The target is methylmalonyl-CoA epimerase: MHFDHIGIATPDAAGLAALFEELFDAPVAHEETFDGMTVVFLELEDGYFELLEPHEEGAISKFLDKRGGGIHHVALETDDIEGALQTARDAGVGLIDEEPRPGAWGHDVAFLHPKSTGGVLVEFVSH

The starting binder is a nanobody, numbered sequentially along its chain: EVQLVESGGGLVQAGGSLRLSCVASGIDSGLAWAAWYRQPPGNERDWVATIVDSGTTYADSVKGRFTVSRDNAKNTLYLQMNSLEPEDTATYYCWDLFDDIWGQGTLVTVSS

Modelled complex:
Amino acid sequence: MHFDHIGIATPDAAGLAALFEELFDAPVAHEETFDGMTVVFLELEDGYFELLEPHEEGAISKFLDKRGGGIHHVALETDDIEGALQTARDAGVGLIDEEPRPGAWGHDVAFLHPKSTGGVLVEFVSH
Amino acid sequence: EVQLVESGGGLVQAGGSLRLSCVASGIDSGLAWAAWYRQPPGNERDWVATIVDSGTTYADSVKGRFTVSRDNAKNTLYLQMNSLEPEDTATYYCWDLFDDIWGQGTLVTVSS
Repeated sequence: MHFDHIGIATPDAAGLAALFEELFDAPVAHEETFDGMTVVFLELEDGYFELLEPHEEGAISKFLDKRGGGIHHVALETDDIEGALQTARDAGVGLIDEEPRPGAWGHDVAFLHPKSTGGVLVEFVSH
Repeated sequence: EVQLVESGGGLVQAGGSLRLSCVASGIDSGLAWAAWYRQPPGNERDWVATIVDSGTTYADSVKGRFTVSRDNAKNTLYLQMNSLEPEDTATYYCWDLFDDIWGQGTLVTVSS
């Protein structure tokens, strides 16, 4: 299991992407509309910044309303999301997702509940 | 403070239908990430369905029979239950995943 990306909530994904490309040499690797959001992946040496700009009411828009722009979640890549979920369940960790679901960029994803992980929203992702 | 109230439970014959509602009040976050769980008499709480923004997932035992949906304007989560079986007898709970708040539950009894 290894680091995959940081998910970032922002009201302006294009503007933030341009700034991060200029400051950090983090070019756009992928962009799509997913689940009522513009999603932009910026490529780093060892992972991605995933920028999330909501166009509809949902979890990201509520995050922005409550907390402003910032880090929404940390994602870890695994070859076996179902096994990772079972390990978390056996350890008494709360799950947002009981089963994997489709995420952006054709990935499968599943979230742990931050009440069990020190207030950090953790995502498992499989490519 | 966020509060969740389930309703719509009751006694129904096998093969029948019920629609459960879960109304959230006192909220900023609403029910963007929400789930239905159920607890059969004398058993542990089982997952039924999850809704994450527009995506939905279901336990194998309810696929094709149950549908979760949400009305953002009313801050309400729904569970449409069709083709009910005696095994569906349980107290049904909604869970606001974002705020980590559970409802008190609504009892569904499915008779043969």

The structures and binding effects described here may be plausible, but all are computed rather than measured.

What happens when the binder takes G to F at position 30, D to R at position 53 and F to R at position 98? G30 grazes the target's K62, D53 hydrogen-bonds to the backbone of target A59 near the like-charged D35, and F98 rests against target K66. The variant is expected to be a much weaker binder and has no reliable pose. An arginine near K66 may be repelled, though any of the mutations could be responsible. The starting design remains the template, the best design so far and the basis of the next variant.

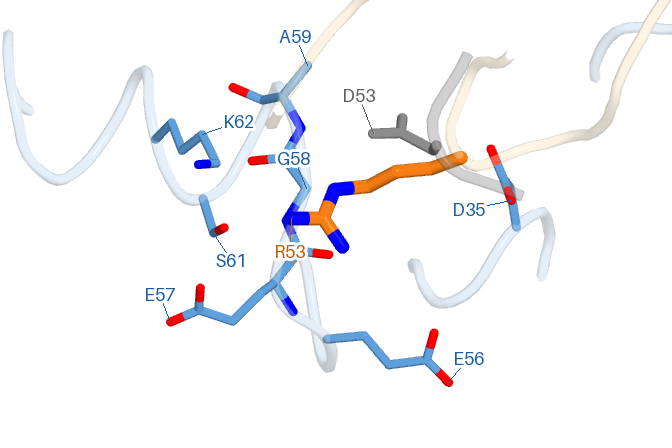
D to R at position 53, with the old side chain gray, the new one orange and target residues, including D35 and A59, blue. Each close-up shows one of several predicted models, with close polar atoms joined by dashes; the discussion ignores those that don't recur across predictions.

How does the binder fare with Y to S at position 58, L to F at position 97 and D to H at position 100? Y58 skims the target's E99. In CDR3, L97 lies against target I96 and makes a backbone hydrogen bond to H113, while D100 contacts target H113 and forms a salt bridge with K115. This combination comes out far behind in the prediction. It cannot be placed with confidence, and losing the negative charge beside K115 is one plausible cause.

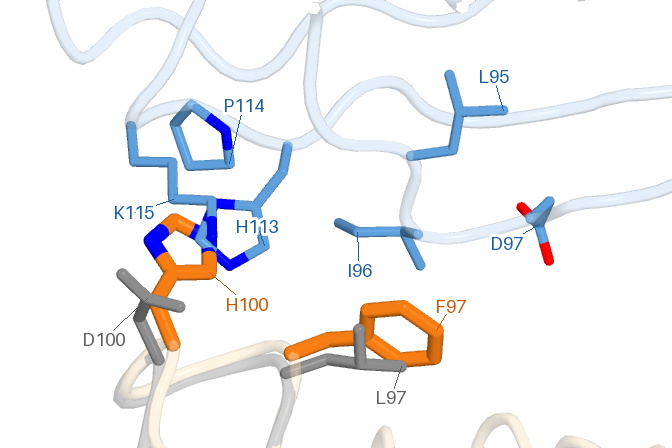
L to F at position 97 and D to H at position 100, with target I96, H113 and K115.

What does S to D at position 29 do? This CDR1 serine only brushes the target's K62. The mutation is predicted to be neutral and is not kept. D29 settles against K62, and the binder's G30 gains a backbone hydrogen bond to that lysine, but repulsion from the nearby target D65 may cancel any benefit.

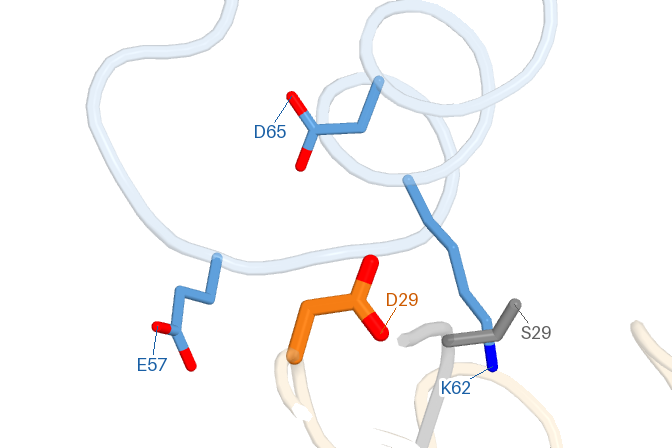
S to D at position 29, with target E57, K62 and D65.

What follows from V to I at position 52, Y to H at position 58 and D to F at position 100? V52 sits against the target's R101, Y58 just reaches target E99, and D100 pairs with target K115. Together the mutations are expected to reduce affinity sharply, and no dependable pose emerges. Phenylalanine cannot replace a salt bridge, although the CDR2 changes may also contribute.

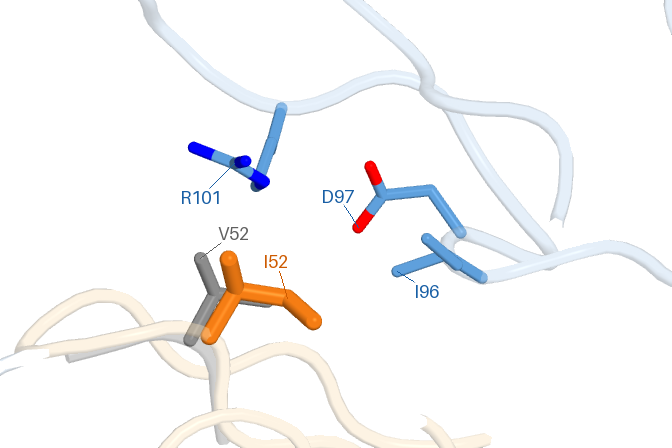
V to I at position 52, with target I96, D97 and R101.

What is the effect of T to V at position 57? T57, in CDR2, makes only glancing contact with the target's P100 and R101. The mutation is predicted to be strongly deleterious, leaving the binder's placement uncertain. Valine is similar in size but lacks the hydroxyl, which may support the loop or favor solvent exposure. The contacts do not explain so large an effect.

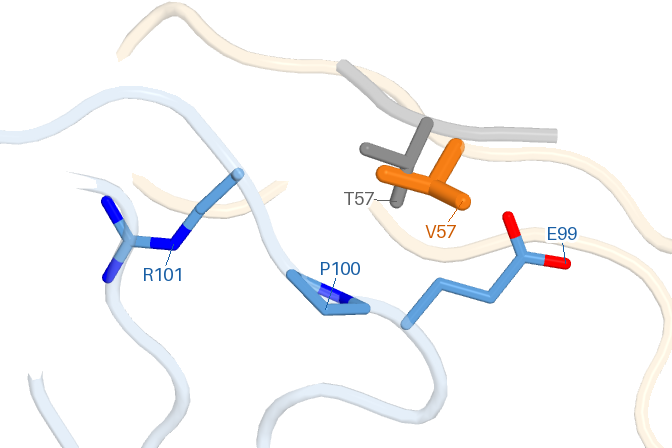
T to V at position 57, with target E99, P100 and R101.

What if S to D at position 29 is paired with L to F at position 97? S29 lies at the edge of the target's K62, and L97 engages target I96 and H113. The pair falls far behind in the prediction, without a trustworthy pose. Since D29 alone appears neutral, suspicion falls on F97, whose rigid ring may not fit where leucine does.

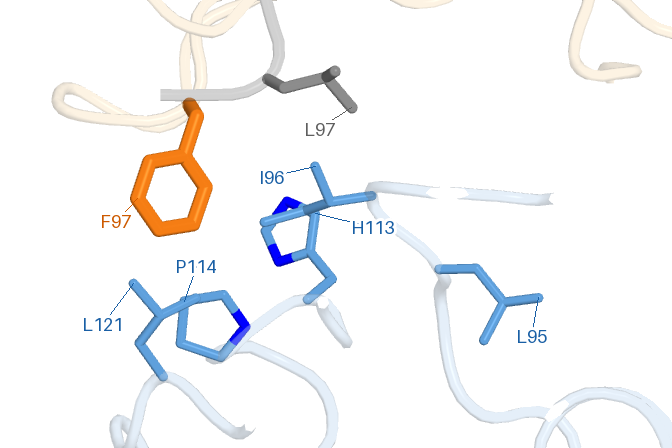
L to F at position 97, with target I96, H113 and L121.

How does V to F at position 52 play out? The template's valine leans on the target's R101. This variant is expected to be a far weaker binder. No pose is firm enough to show new contacts, but the larger ring may crowd the surface around R101.

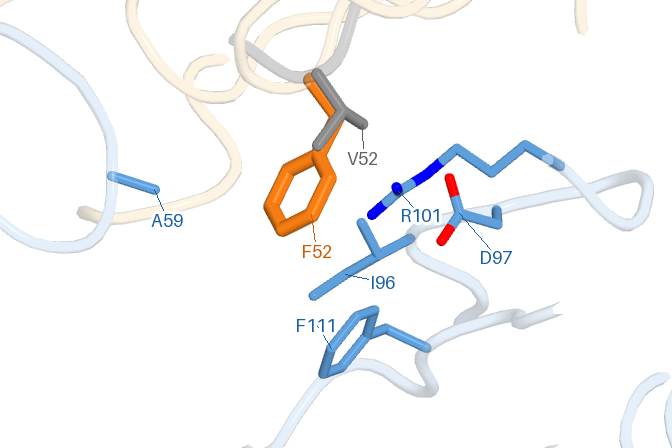
V to F at position 52, with target I96, R101 and F111.

What about S to Y at position 29? The serine has only a light contact with the target's K62. Tyrosine is expected to reduce affinity greatly, and the complex is left poorly defined. Because aspartate is tolerated here, bulk may be the difficulty, perhaps through a change in the shape of CDR1.

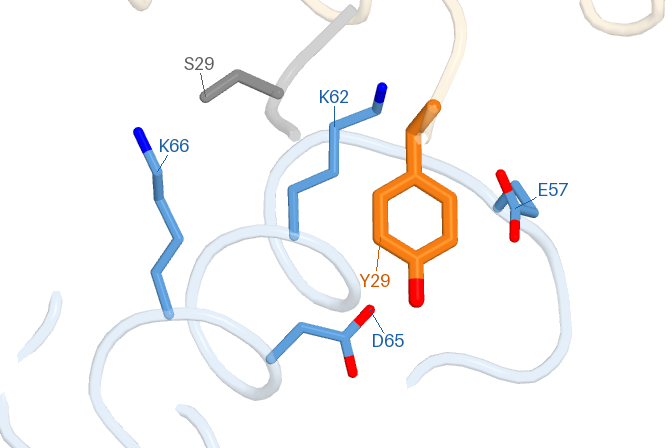
S to Y at position 29, with target E57, K62, D65 and K66.

What comes of S to G at position 29 with F to D at position 98? S29 grazes the target's K62, and F98 lies against target K66. The variant comes out ahead in the prediction and becomes the template. D98 forms a salt bridge with K62, G29 brushes target E57, and the binder's G30 gains a backbone hydrogen bond to K62. That bond also appears in the neutral D29 variant, so the new charge pair or glycine's flexibility is a likelier explanation, though the two cannot be separated.

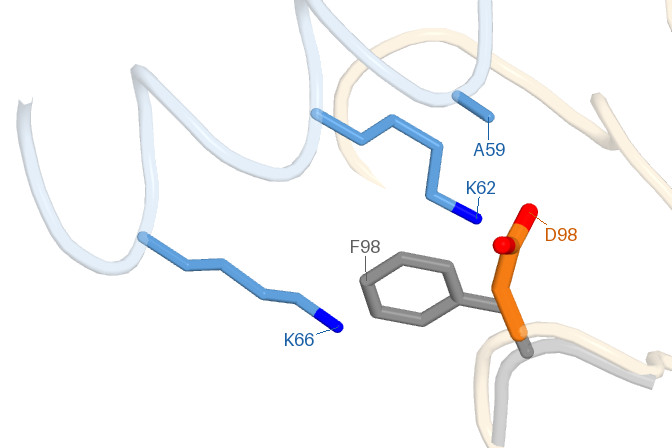
F to D at position 98, with target A59, K62 and K66.

How does this template respond to V to F at position 52, Y to A at position 58 and D to P at position 99? V52 contacts the target's R101, Y58 skims target E99, and the binder's D99 forms salt bridges with target K62 and K66. The set is predicted to be highly deleterious. F52 and A58 keep similar contacts, but P99 hardly reaches the lysines. Although the binder's D98 picks up bonds to both, its L97 loses the backbone hydrogen bond to target H113, and its W33 loses target L121. Proline may distort CDR3, and F52 is already unfavorable alone.

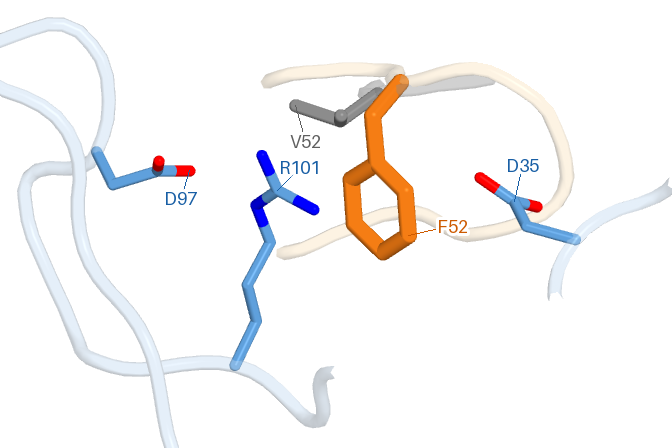
V to F at position 52, with target D35, D97 and R101.

Where do V to H at position 52, S to K at position 54 and D to W at position 100 lead? On the target, V52 meets R101, S54 hydrogen-bonds to D35, and D100 engages H113 and K115. The result is expected to be a much weaker binder, with no convincing pose. Each new side chain is larger and the K115 salt bridge cannot form, so crowding and lost charge pairing are both candidates.

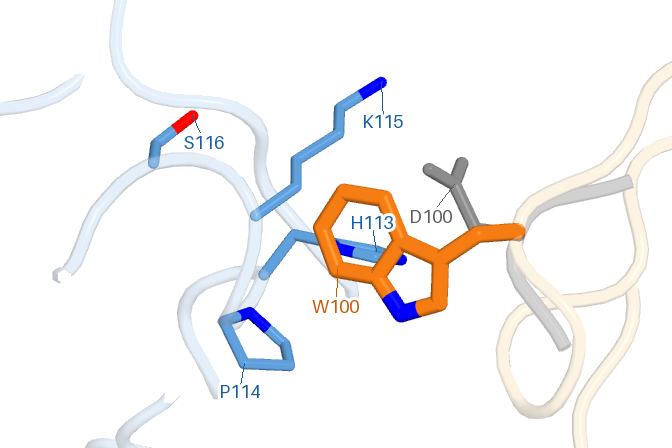
D to W at position 100, with target H113, P114 and K115.

What happens with T to N at position 57, D to T at position 98 and D to E at position 100? T57 lightly touches the target's R101, while D98 and D100 pair with target K62 and K115 respectively. In the prediction this variant lands far behind, and its position on the target is unresolved. Threonine removes a charge, and glutamate may hold its own charge too far out. Position 57 is also sensitive by itself, so the cause stays open.

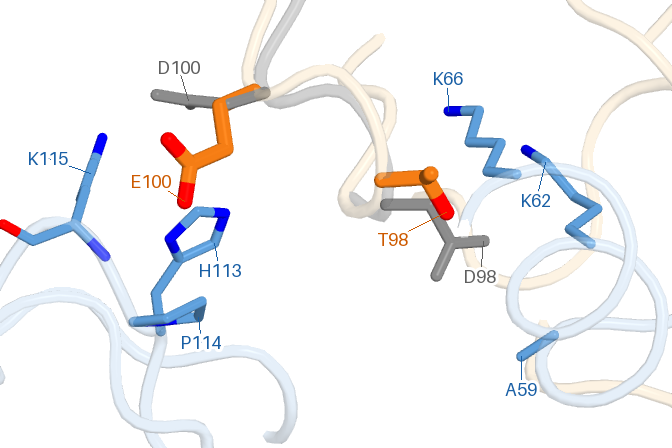
D to E at position 100 and D to T at position 98, with target K62, K66, H113 and K115.

How does A to W at position 32 fare? This CDR1 alanine rests on the target's G58 and A59. The mutation is expected to enhance affinity and joins the template. W32 keeps those contacts and extends to target E57 and K62, while the binder's D28 now meets target K66. The broad indole probably covers surface that a methyl group cannot reach, helped by the absence of a side chain on G58.

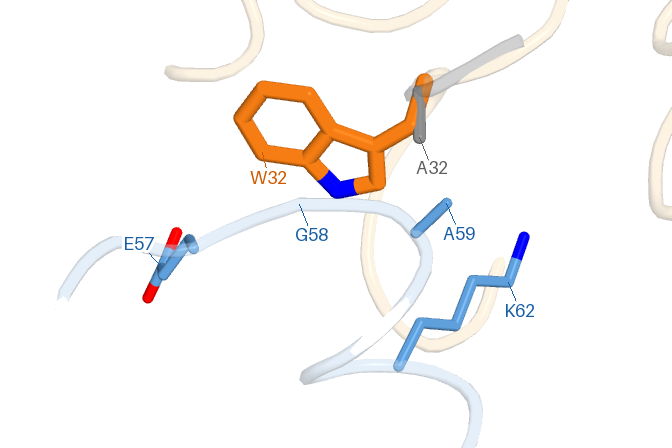
A to W at position 32, with target E57, G58, A59 and K62.

What results from W to I at position 33, G to S at position 55 and D to E at position 99? W33 contacts the target's A59, H72, I96, F111 and L121, G55 has no stable partner, and D99 bridges target K62 and K66. The combination is predicted to be beneficial, and all of it passes into the template. I33 retains only A59, S55 brushes target R101 and P102, and the binder's E99 pairs only with K62. The binder's L97 now also presses against target H113. A smaller residue at 33 may let CDR3 settle closer, but the contacts do not readily explain the gain, and no single mutation can be credited.

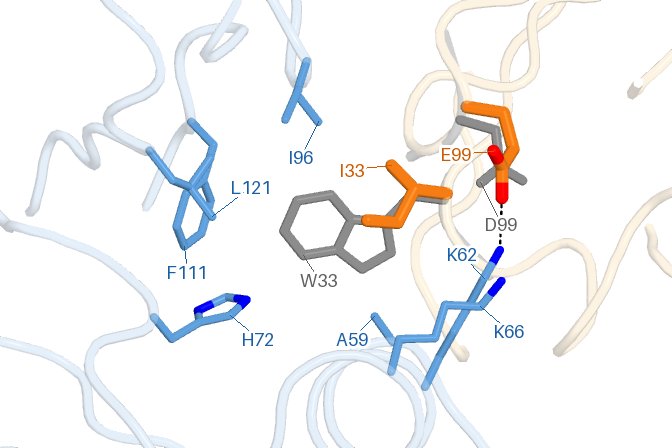
W to I at position 33 and D to E at position 99, with target A59, K62, K66, I96 and F111.

What does E to Y at position 99 do? The binder's glutamate holds a salt bridge to the target's K62. This variant is expected to be a weaker binder. Y99 only skims K62 and K66, and the binder's L97 loses its backbone hydrogen bond to target H113. New contacts from binder D28 and D98 to K62, and from D100 to H113, apparently do not compensate, which suggests that an acid suits this position.

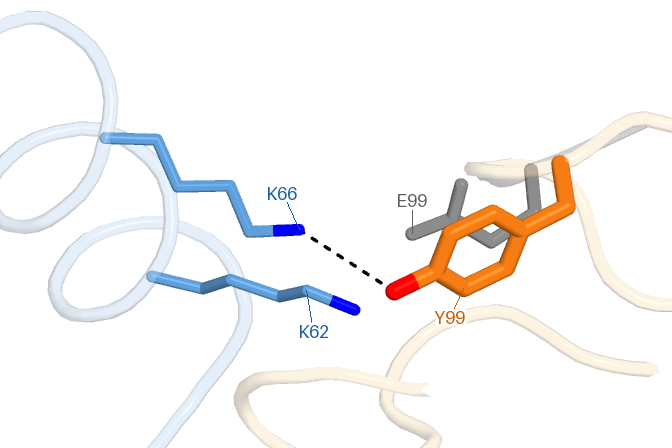
E to Y at position 99, with target K62 and K66.

What if CDR1 takes G to S at position 29, W to A at position 32 and I to W at position 33? On the target, G29 grazes K62, W32 spans E57, G58, A59 and K62, and I33 touches A59. This return to the starting residues comes out behind in the prediction. W33 regains its broad, largely hydrophobic contacts, but A32 reaches only G58. The binder also loses G30's hydrogen bond to K62 and L97's packing against target H113. Removing W32 is a likely contributor, given its effect alone.

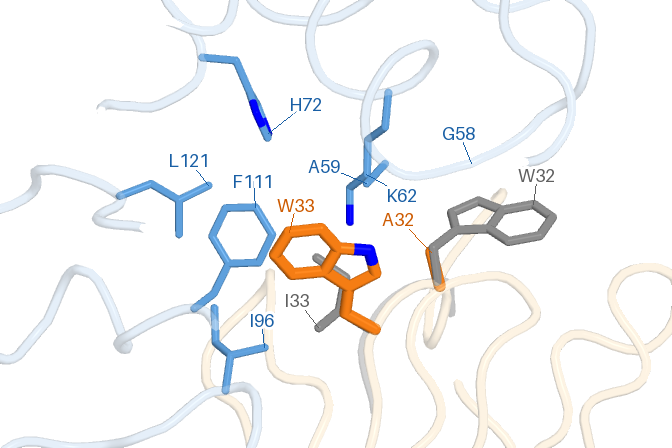
I to W at position 33 and W to A at position 32, with target G58, A59, K62, I96 and F111.

What is the effect of D to T at position 28, W to A at position 32 and S to T at position 55? D28 lies against the target's K66 and makes a backbone hydrogen bond to it, W32 covers the patch around target G58, and S55 just reaches target R101 and P102. The mutations are predicted to be deleterious. T55 sits more firmly on R101 and the binder's D98 gains packing on target K62, but T28 has no lasting contact, A32 keeps only G58, and G30's bond to K62 disappears. A looser hold by CDR1 probably outweighs the gains.

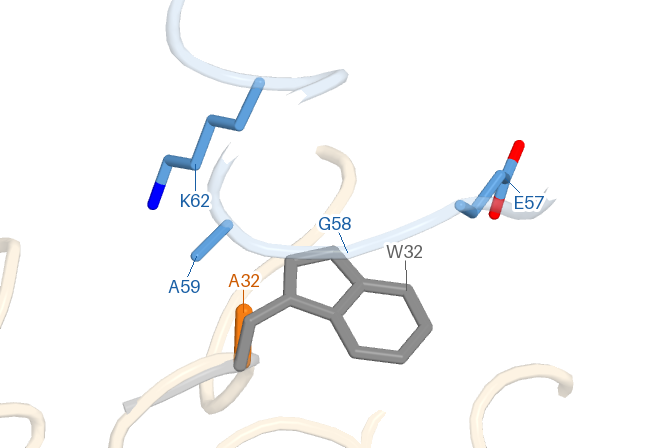
W to A at position 32, with target E57, G58, A59 and K62.

The best design overall carries G29, W32, I33, S55, D98 and E99, and is expected to be a much stronger binder than the start: EVQLVESGGGLVQAGGSLRLSCVASGIDGGLWIAAWYRQPPGNERDWVATIVDSSTTYADSVKGRFTVSRDNAKNTLYLQMNSLEPEDTATYYCWDLDEDIWGQGTLVTVSS

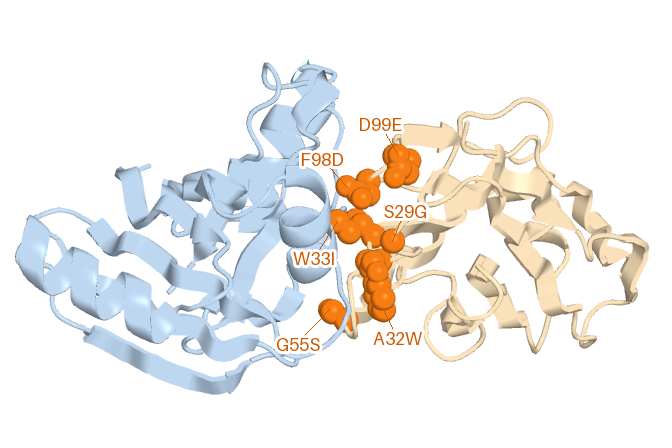
The whole final complex, with the target pale blue, the binder pale orange and side chains that differ from the start as orange spheres.

For this target, the predictions favor an acidic CDR3 facing the lysines, with binder D98 and E99 pairing with target K62 and binder D100 with target K115. Beside these, leucine at 97 fits against target I96 and H113, and binder W95 also meets H113. In CDR1, tryptophan at 32 is the only gain shown in isolation. It comes with a small residue at 29, isoleucine at 33, and backbone hydrogen bonds from D28 and G30 to target K66 and K62. In CDR2 the predictions favor keeping a compact valine at 52 against target R101 and threonine at 57, while D53 and S54 hydrogen-bond to target A59 and D35. The framework's Y37, W47 and K63 meet the target's E98 and E99, though no variant tests them.

The predictions argue against aromatic bulk at binder positions 29, 52 and probably 97, against valine at 57, and against giving up the acid at 99. Every variant that replaces D100 also falls far behind, although always alongside other mutations, so keeping that aspartate is the cautious choice.